# Minibinder design against cytosolic iron-sulfur assembly component 2A

Target, cytosolic iron-sulfur assembly component 2A: MERVSGLLSWTLSRVLWLSGLFERGAARQPRIMEEKALEVYDLIRTIRDPEKPNTLEELEVVTESCVEVQEINEEDYLVIIRFTPTVPHCSLATLIGLCLRVKLQRCLPFKHKLEIYISEGTHSTEEDINKQINDKERVAAAMENPNLREIVEQCVLEPD

Starting binder: SPFLDAILPQIEEAYRVLTMIVEMLGLDSPRVRELIRRIRSTIERARRERSPYRKEMYQRFILRLELQLIAEIIREAQ

Modelled complex:
């Protein structure tokens, strides 16, 4: 226990010192919205596709450019995600949208509102699907379905 | 950037020590595994990145994840 505590203290000191190096130069301005978009992307990229043995990143369903974060108010953000499903049918797109929403609601460390869209030209009924994905009452009703909930849980489960 | 290229190995060393601590403590929770995975994959992305701006962004993100992993280790070890 003492050996572990010493290693942990050393590591914390190193991480803090390295973080401080990025604060040198006083005028350095992190692009806060881009960093938040990276955090969103890192959470969603490993979601598994409901129909294929691949992650959303591997299938190019999501990319870094698919995520935008805007500041609504102080400490309140709008997260916009546009994704491209691998096949053109409504049920898959809806499931992917639910997976994105569930993962971010559970794991994203900042207060946000979420808008999820299918990319233009990827689906003949994209407008209807986008309405379903963004309708809070329809989302809540879908998550009451135990079969859909189980599928979503398997997709958002962290890989080993 | 030579500055950013010099920092990444030190971030990686901290990562390796943290994985060693996790093994020594026998921690295997989903949260610990998630943080380790995210750190590892973001290190790989930082290595491949040629844009100094994006490489710095990844390195800042890794350091935040390492702090979260440290906090999680402390919480689970109690």
């Amino acid at each position: 226990m003492e050996r572990v505590s010493g290693l942990l203290s050393w590591t914390l000191s190193r991480v803090l010192w390295l973080s401080g190096l990025f604060e040198r130069g006083a005028a350095r301005q992190p692009r806060i919205m881009e960093e938040k978009a990276l955090e969103v992307y890192d959470l969603i990229r490993t979601i598994r596709d409901p129909e294929k043995p691949n992650t959303l990143e591997e299938l190019e369903v999501v990319t870094e450019s698919c995520v935008e974060v805007q500041e609504i108010n102080e400490e309140d953000y709008l997260v916009i995600i546009r994704f491209t499903p691998t096949v053109p049918h409504c049920s898959l797109a809806t499931l992917i949208g639910l997976c994105l929403r569930v993962k971010l609601q559970r794991c994203l460390p900042f207060k946000h509102k979420l808008e999820i869209y299918i990319s233009e030209g990827t689906h003949s009924t994209e407008e209807d699907i986008n309405k379903q994905i963004n309708d809070k009452e329809r989302v809540a009703a879908a998550m009451e379905n135990p079969n859909l909930r189980e599928i979503v849980e398997q997709c958002v489960l962290e890989p080993d | 950037s030579p500055f950013l290229d010099a920092i990444l190995p030190q971030i990686e060393e901290a990562y390796r020590v943290l994985t060693m601590i996790v093994e020594m403590l026998g921690l295997d929770s989903p949260r610990v595994r998630e943080l380790i995975r995210r750190i590892r994959s973001t290190i790989e992305r930082a290595r491949r990145e040629r844009s100094p701006y994006r490489k710095e962004m990844y390195q800042r993100f890794i350091l935040r994840l390492e702090l979260q992993l440290i906090a999680e280790i402390i919480r689970e070890a109690q």

All structures and outcomes here are computed predictions, not laboratory measurements.

## Design 1

The starting binder receives L to M at position 25, L to H at position 63 and E to Q at position 66. Binder L25 touches target V4, L63 lies against target V15, L18, S19 and F22, and E66 meets target V15. The predicted effect is negative, and the edits are dropped. H63 adds a hydrogen bond to target S19, but binder L4 and E56 lose target F22. A polar ring may suit this greasy patch poorly.

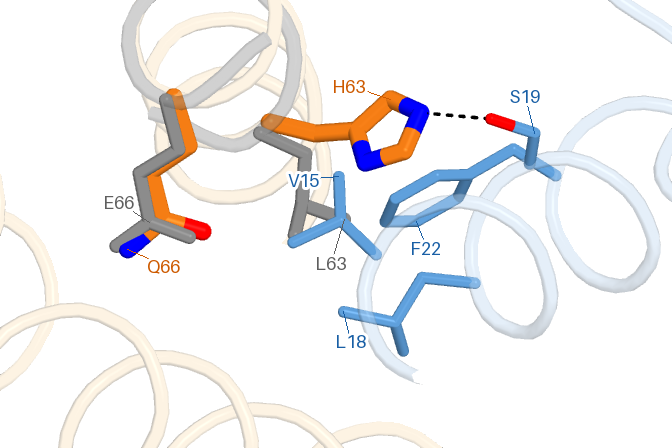
L to H at position 63 and E to Q at position 66 (old side chains gray, new orange) beside target V15, L18, S19 and F22 (blue). These views use one predicted model apiece and draw its polar contacts as dashes; the discussion ignores those that don't recur across predictions.

## Design 2

The edits are Y to W at position 53, R to K at position 60 and L to I at position 63. The old residues touch target E34, target F22 and E23, and the patch around target V15, respectively. Against the start, the predicted effect is negative. K60 pairs with target E35 instead of E23 and loses a hydrogen bond to target F22's backbone, while I63 misses target V15. Either loss could matter.

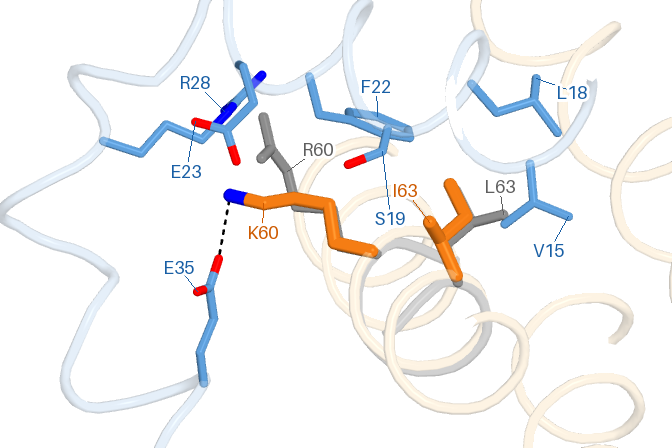
L to I at position 63 and R to K at position 60, near target V15, F22, E23 and E35.

## Design 3

Q to R at position 68 replaces a residue with no lasting target contact. The predicted effect is strongly positive, making this the best design so far. R68 forms a salt bridge with target E39, and binder R38 gains one too. The long, positive side chain probably exploits an acidic site that glutamine leaves unused.

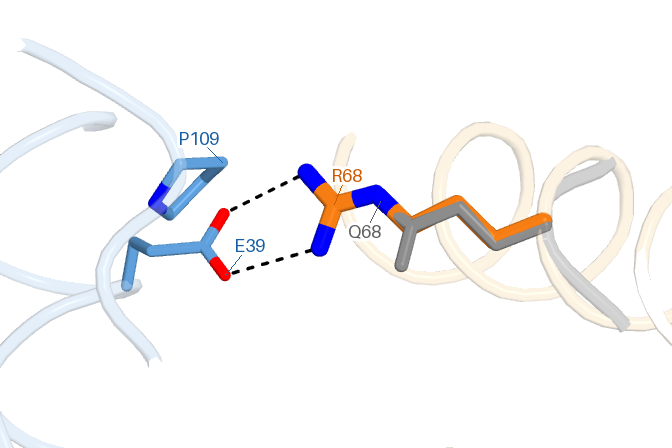
Q to R at position 68, near target E39 and P109.

## Design 4

With R68 carried forward, the edits are R to E at position 45, Y to F at position 53 and Q to M at position 59. Binder R45 pairs with target D42 and E64, Y53 hydrogen-bonds to target E34, and Q59 touches target F22. The set has a strongly negative predicted effect. M59 keeps its contact, F53 loses the hydrogen bond, and E45 disengages. Reversing a charge beside two target acids is a plausible cause, though not isolated.

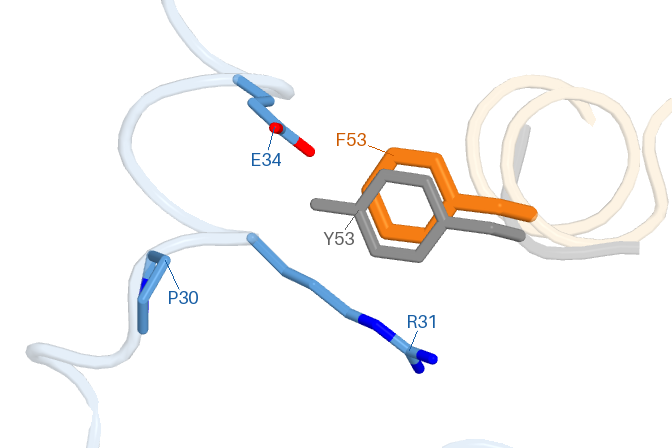
Y to F at position 53, near target P30, R31 and E34.

## Design 5

This design combines L to W at position 4, Y to D at position 53 and F to W at position 61. Binder L4 touches target F22, Y53 meets target R31 and E34, and F61 covers target L38, E39 and D42. The predicted effect is strongly negative. W4 adds target L21 and D53 pairs with target R31, but D53 loses target E34 and W61 retains only target L38. Reduced coverage of that helix may outweigh the gains.

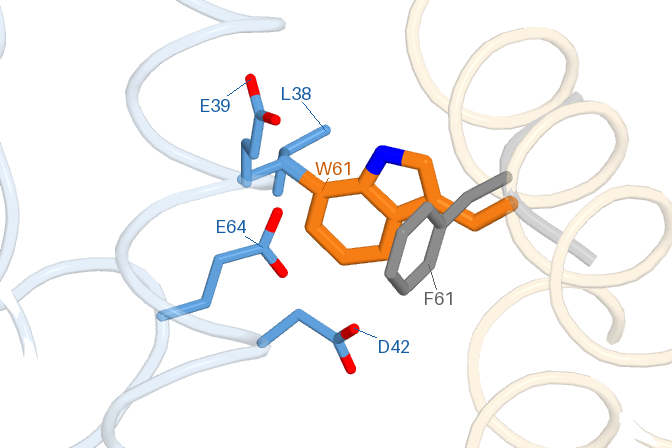
F to W at position 61, near target L38, E39, D42 and E64.

## Design 6

Q to M at position 10 alters a residue that hydrogen-bonds to target R14 and touches target L18. The predicted effect is neutral, so Q10 stays. Methionine keeps only the L18 contact, suggesting that the hydrogen bond is dispensable.

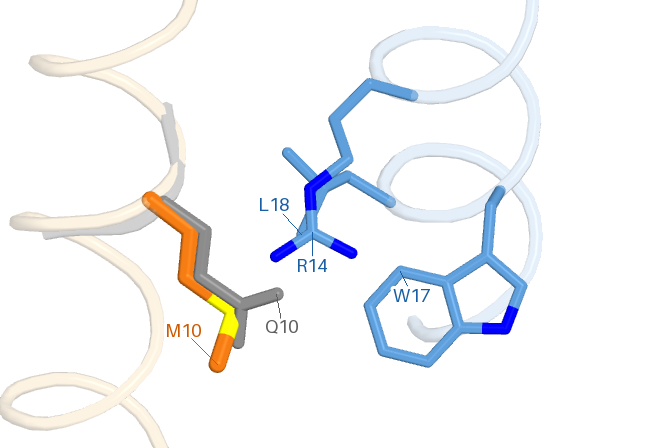
Q to M at position 10, near target R14, W17 and L18.

## Design 7

F to L at position 61 removes the ring lying across target L38, E39 and D42. Here the predicted effect is negative. L61 loses target E39, and binder R38 loses target E39 and L43. The ring seems to fill this site better and may also help position R38.

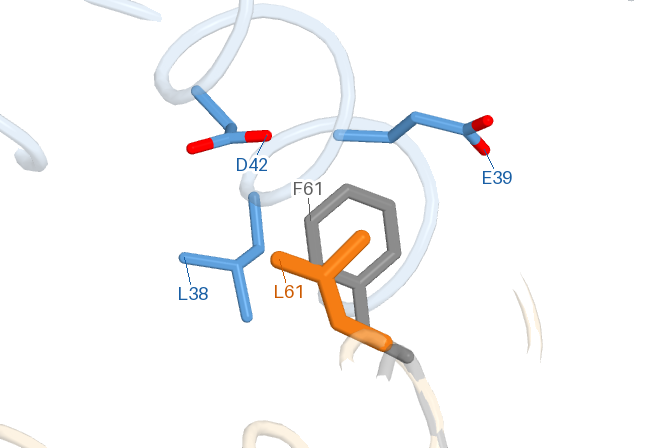
F to L at position 61, near target L38, E39 and D42.

## Design 8

R to A at position 38 shortens a side chain that pairs with target E39 and D42 and rests on target L43. The edit has a negative predicted effect. Alanine only grazes target L43 and C107, and the lost salt bridges likely account for the decline.

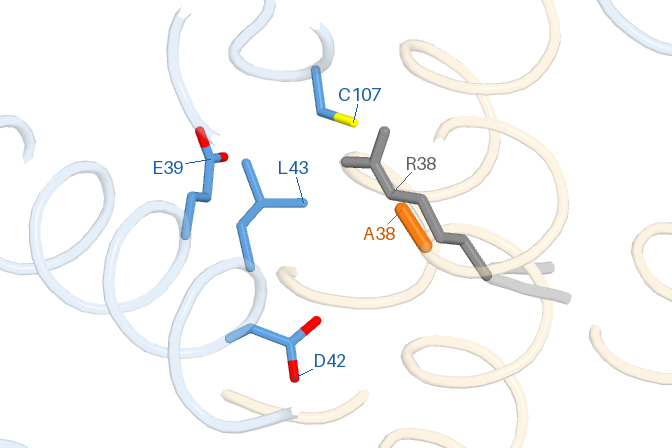
R to A at position 38, near target E39, D42, L43 and C107.

## Design 9

The edits are I to V at position 7, V to P at position 17 and S to D at position 41. Binder I7 touches target L18 and F22, V17 touches target L7 and W10, and S41 hydrogen-bonds to target R45. The predicted effect is positive, and all three join R68 in the best design so far.

V7 keeps only target F22, P17 keeps both neighbours, and D41 forms a salt bridge with target R45. Binder R33 also gains target P159 and D160, and binder E34 pairs with target K103. These polar contacts may drive the gain, but no single edit can be credited.

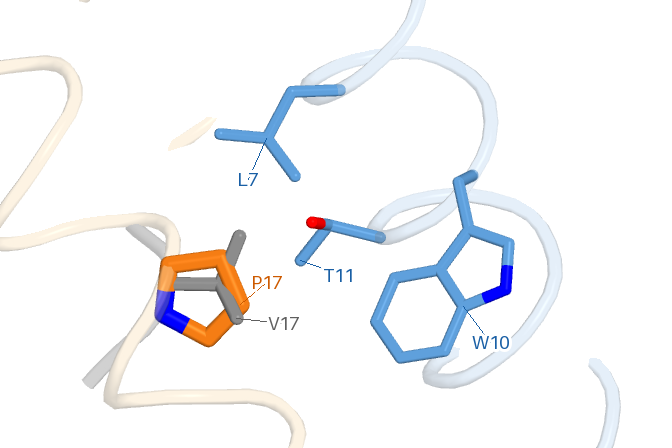
V to P at position 17, near target L7, W10 and T11.

## Design 10

P to V at position 17 comes with R to I at position 33 and I to H at position 73. Binder P17 touches target L7 and W10, R33 holds the target's tail from E158 to D160, and I73 brushes target L8. The predicted effect is negative. V17 keeps proline's contacts and H73 rests on target L8, but I33 hardly reaches the tail. Losing arginine's hydrogen bonds and salt bridge is the likeliest cost.

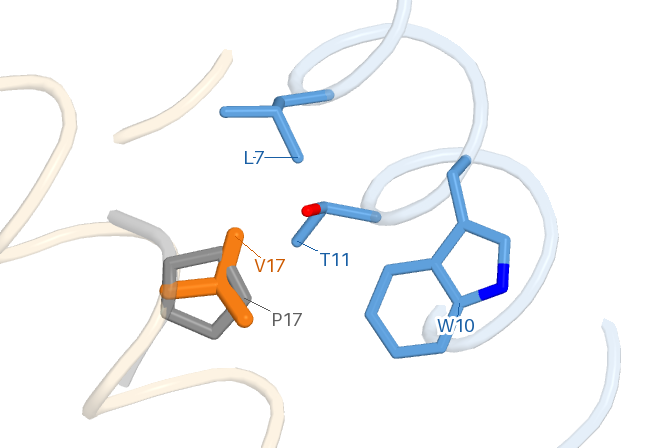
P to V at position 17, near target L7, W10 and T11.

## Design 11

The binder receives E to Q at position 34, R to K at position 60 and F to I at position 61. Binder E34 pairs with target K103, R60 engages target F22 and E35, and F61 spans target L38, E39 and D42. Together they have a strongly negative predicted effect. Q34 trades its salt bridge for a hydrogen bond to target E158, K60 loses the bond to target F22's backbone, and I61 loses target E39 and D42. The losses may add up.

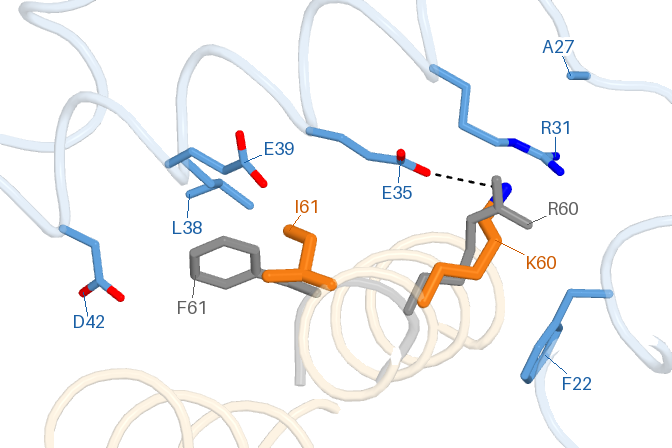
R to K at position 60 and F to I at position 61, near target F22, E35, L38, E39 and D42.

## Design 12

The edits are L to I at position 25, R to N at position 64 and I to K at position 70. Binder L25 touches target M1 and V4, R64 pairs with target E35, and I70 sits among target L8, T11 and L12. The predicted effect is negative. The binder shifts, bringing I25 to target L8 and K70 to target L16, while N64 has no stable partner. A charge in the hydrophobic site may force the move.

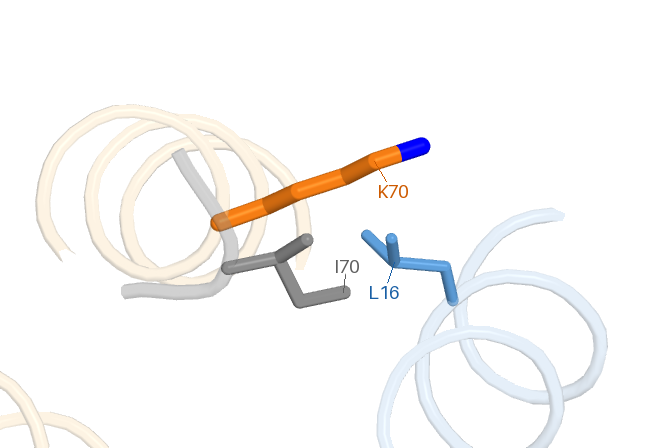
I to K at position 70 near target L16, with the old binder overlaid on the new pose.

## Design 13

F to M at position 61 puts a flexible chain in place of the ring over target L38, E39 and D42. Its predicted effect is negative. Like leucine, methionine misses target E39, which suggests that the site favors phenylalanine's flat shape over hydrophobicity alone.

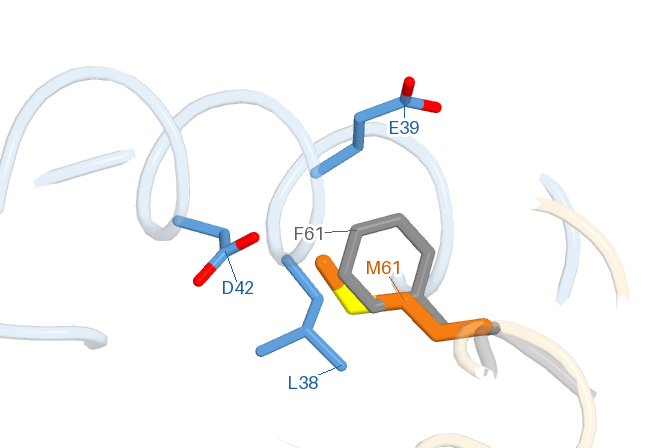
F to M at position 61, near target L38, E39 and D42.

## Design 14

R to Y at position 60 replaces a residue bonded to target E35 and the backbone of target F22. The predicted effect is neutral, and R60 remains. Y60 lies against target F22, E23, R28 and E35, hydrogen-bonding to E23 and R28, while binder R64 loses target E35. Gains and losses appear to cancel.

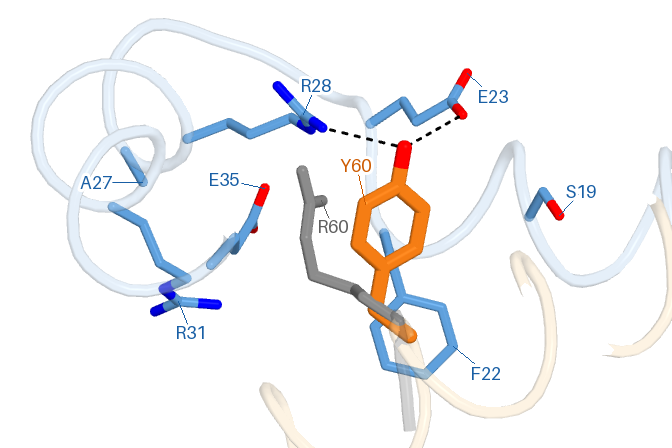
R to Y at position 60, near target F22, E23, R28 and E35.

## Design 15

This design makes R to F at position 54, E to S at position 66 and R to E at position 68. Binder R54 pairs with target E64, E66 touches target V15, and R68 pairs with target E39. A strongly negative predicted effect follows. S66 keeps its contact, but F54 and E68 both disengage. Removing two positive charges from an acidic face probably hurts, and target E39 may repel E68.

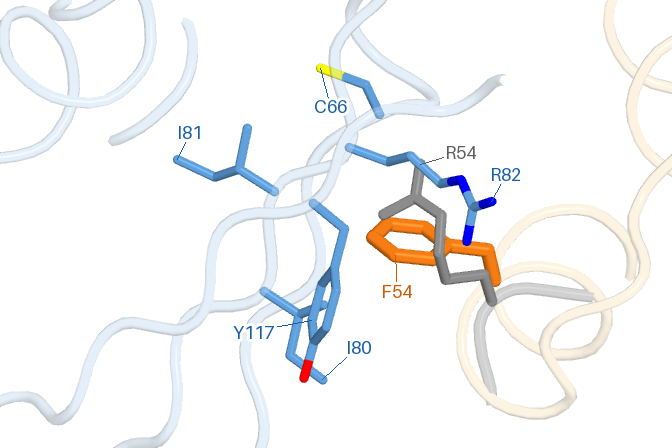
R to F at position 54 near target C66, I80, R82 and Y117, with the old binder overlaid on the new pose.

## Design 16

The edits are I to A at position 21, P to A at position 30 and D to E at position 41. Binder I21 touches target L7 and L8, P30 grazes target E158, and D41 pairs with target R45. The predicted effect is neutral, and none is kept. E41 preserves the salt bridge and A30 stays peripheral. A21 makes little contact, and binder I70 and I74 lose target L8; the contacts do not explain why this is tolerated.

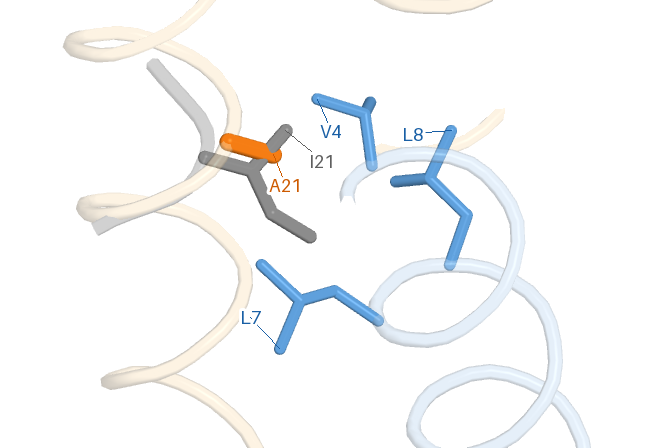
I to A at position 21, near target V4, L7 and L8.

## Design 17

Y to R at position 53 changes a residue that rests on target R31 and hydrogen-bonds to target E34. With a neutral predicted effect, Y53 stays. R53 forms a salt bridge with target E34, apparently a fair substitute for tyrosine's contacts.

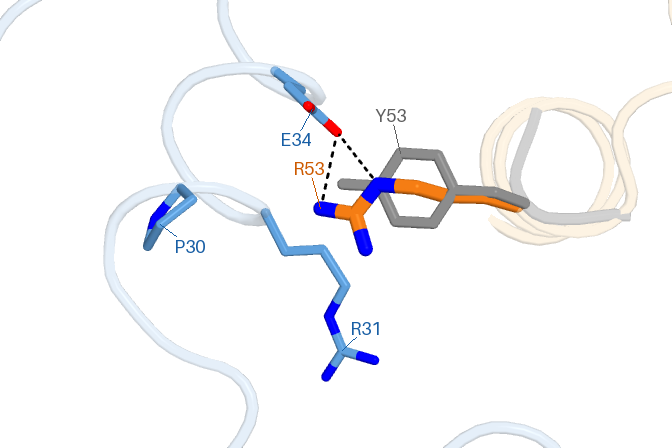
Y to R at position 53, near target P30, R31 and E34.

## Design 18

A to P at position 14 accompanies I to L at position 21 and E to N at position 34. Binder A14 skims the target helix from T11 to L18, I21 touches target L7 and L8, and binder E34 pairs with target K103. The predicted effect is negative. P14 meets target V15 and L18, and L21 adds target V4, but N34 loses the salt bridge. That loss, or helix strain from another proline, may be responsible.

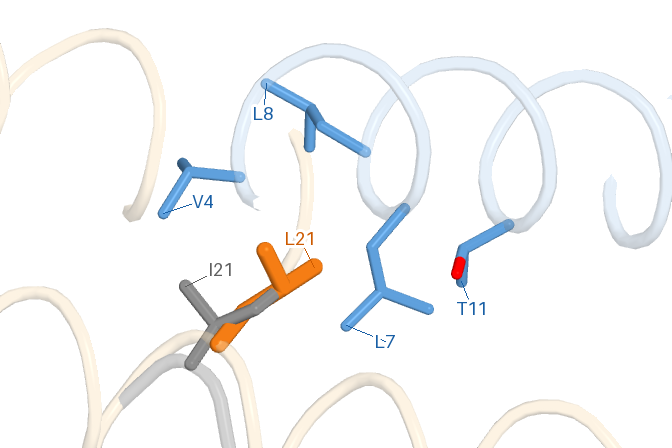
I to L at position 21, near target V4, L7, L8 and T11.

## Design 19

The edits are Q to M at position 10, R to Q at position 37 and E to M at position 66. Binder Q10 contacts target R14 and L18, R37 bonds to target T46 and E158, and E66 touches target V15. Their predicted effect is negative. The methionines keep target L18 and V15, while Q37 only brushes target R45. Since M10 alone is neutral in design 6, losing R37's bonds is the likelier cause.

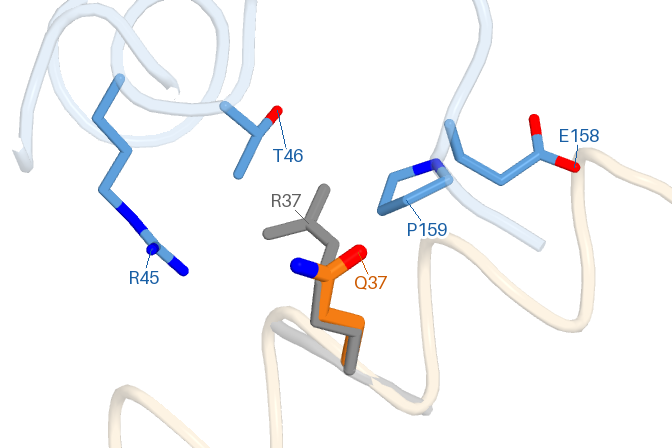
R to Q at position 37, near target R45, T46, E158 and P159.

## The best design

The best overall is design 9: SPFLDAVLPQIEEAYRPLTMIVEMLGLDSPRVRELIRRIRDTIERARRERSPYRKEMYQRFILRLELRLIAEIIREAQ

It carries V7, P17, D41 and R68. Relative to the start, the predicted effect is strongly positive, and the interface is modelled with confidence.

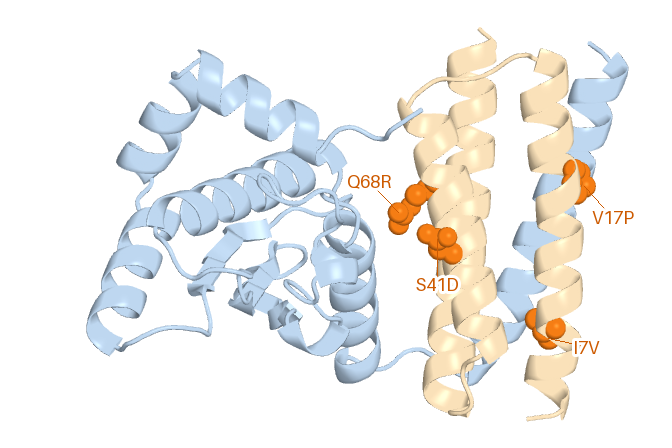
The final complex, with the target pale blue, the binder pale orange and side chains that differ from the start as orange spheres.

## What this target wants

The predictions favor positive charge facing the target's acidic E35, E39, D42 and E64. Single edits support arginine at binder positions 38 and 68, while combined edits suggest it at 45, 54 and 64, and at 33 and 37 by the target's tail. Binder position 61 favors phenylalanine across target L38, E39 and D42.

Less directly, the predictions favor an acid at binder position 41 opposite target R45, glutamate at 34 opposite target K103, and hydrophobic residues at 63 and 70 along the target's first helix. Binder positions 53 and 60 accept either tyrosine or arginine, and position 10 accepts methionine.

For predicted binding, the changes to avoid are replacing binder F61, stripping or reversing the charges around target E39, D42 and E64, and probably placing polar side chains at binder positions 63 and 70.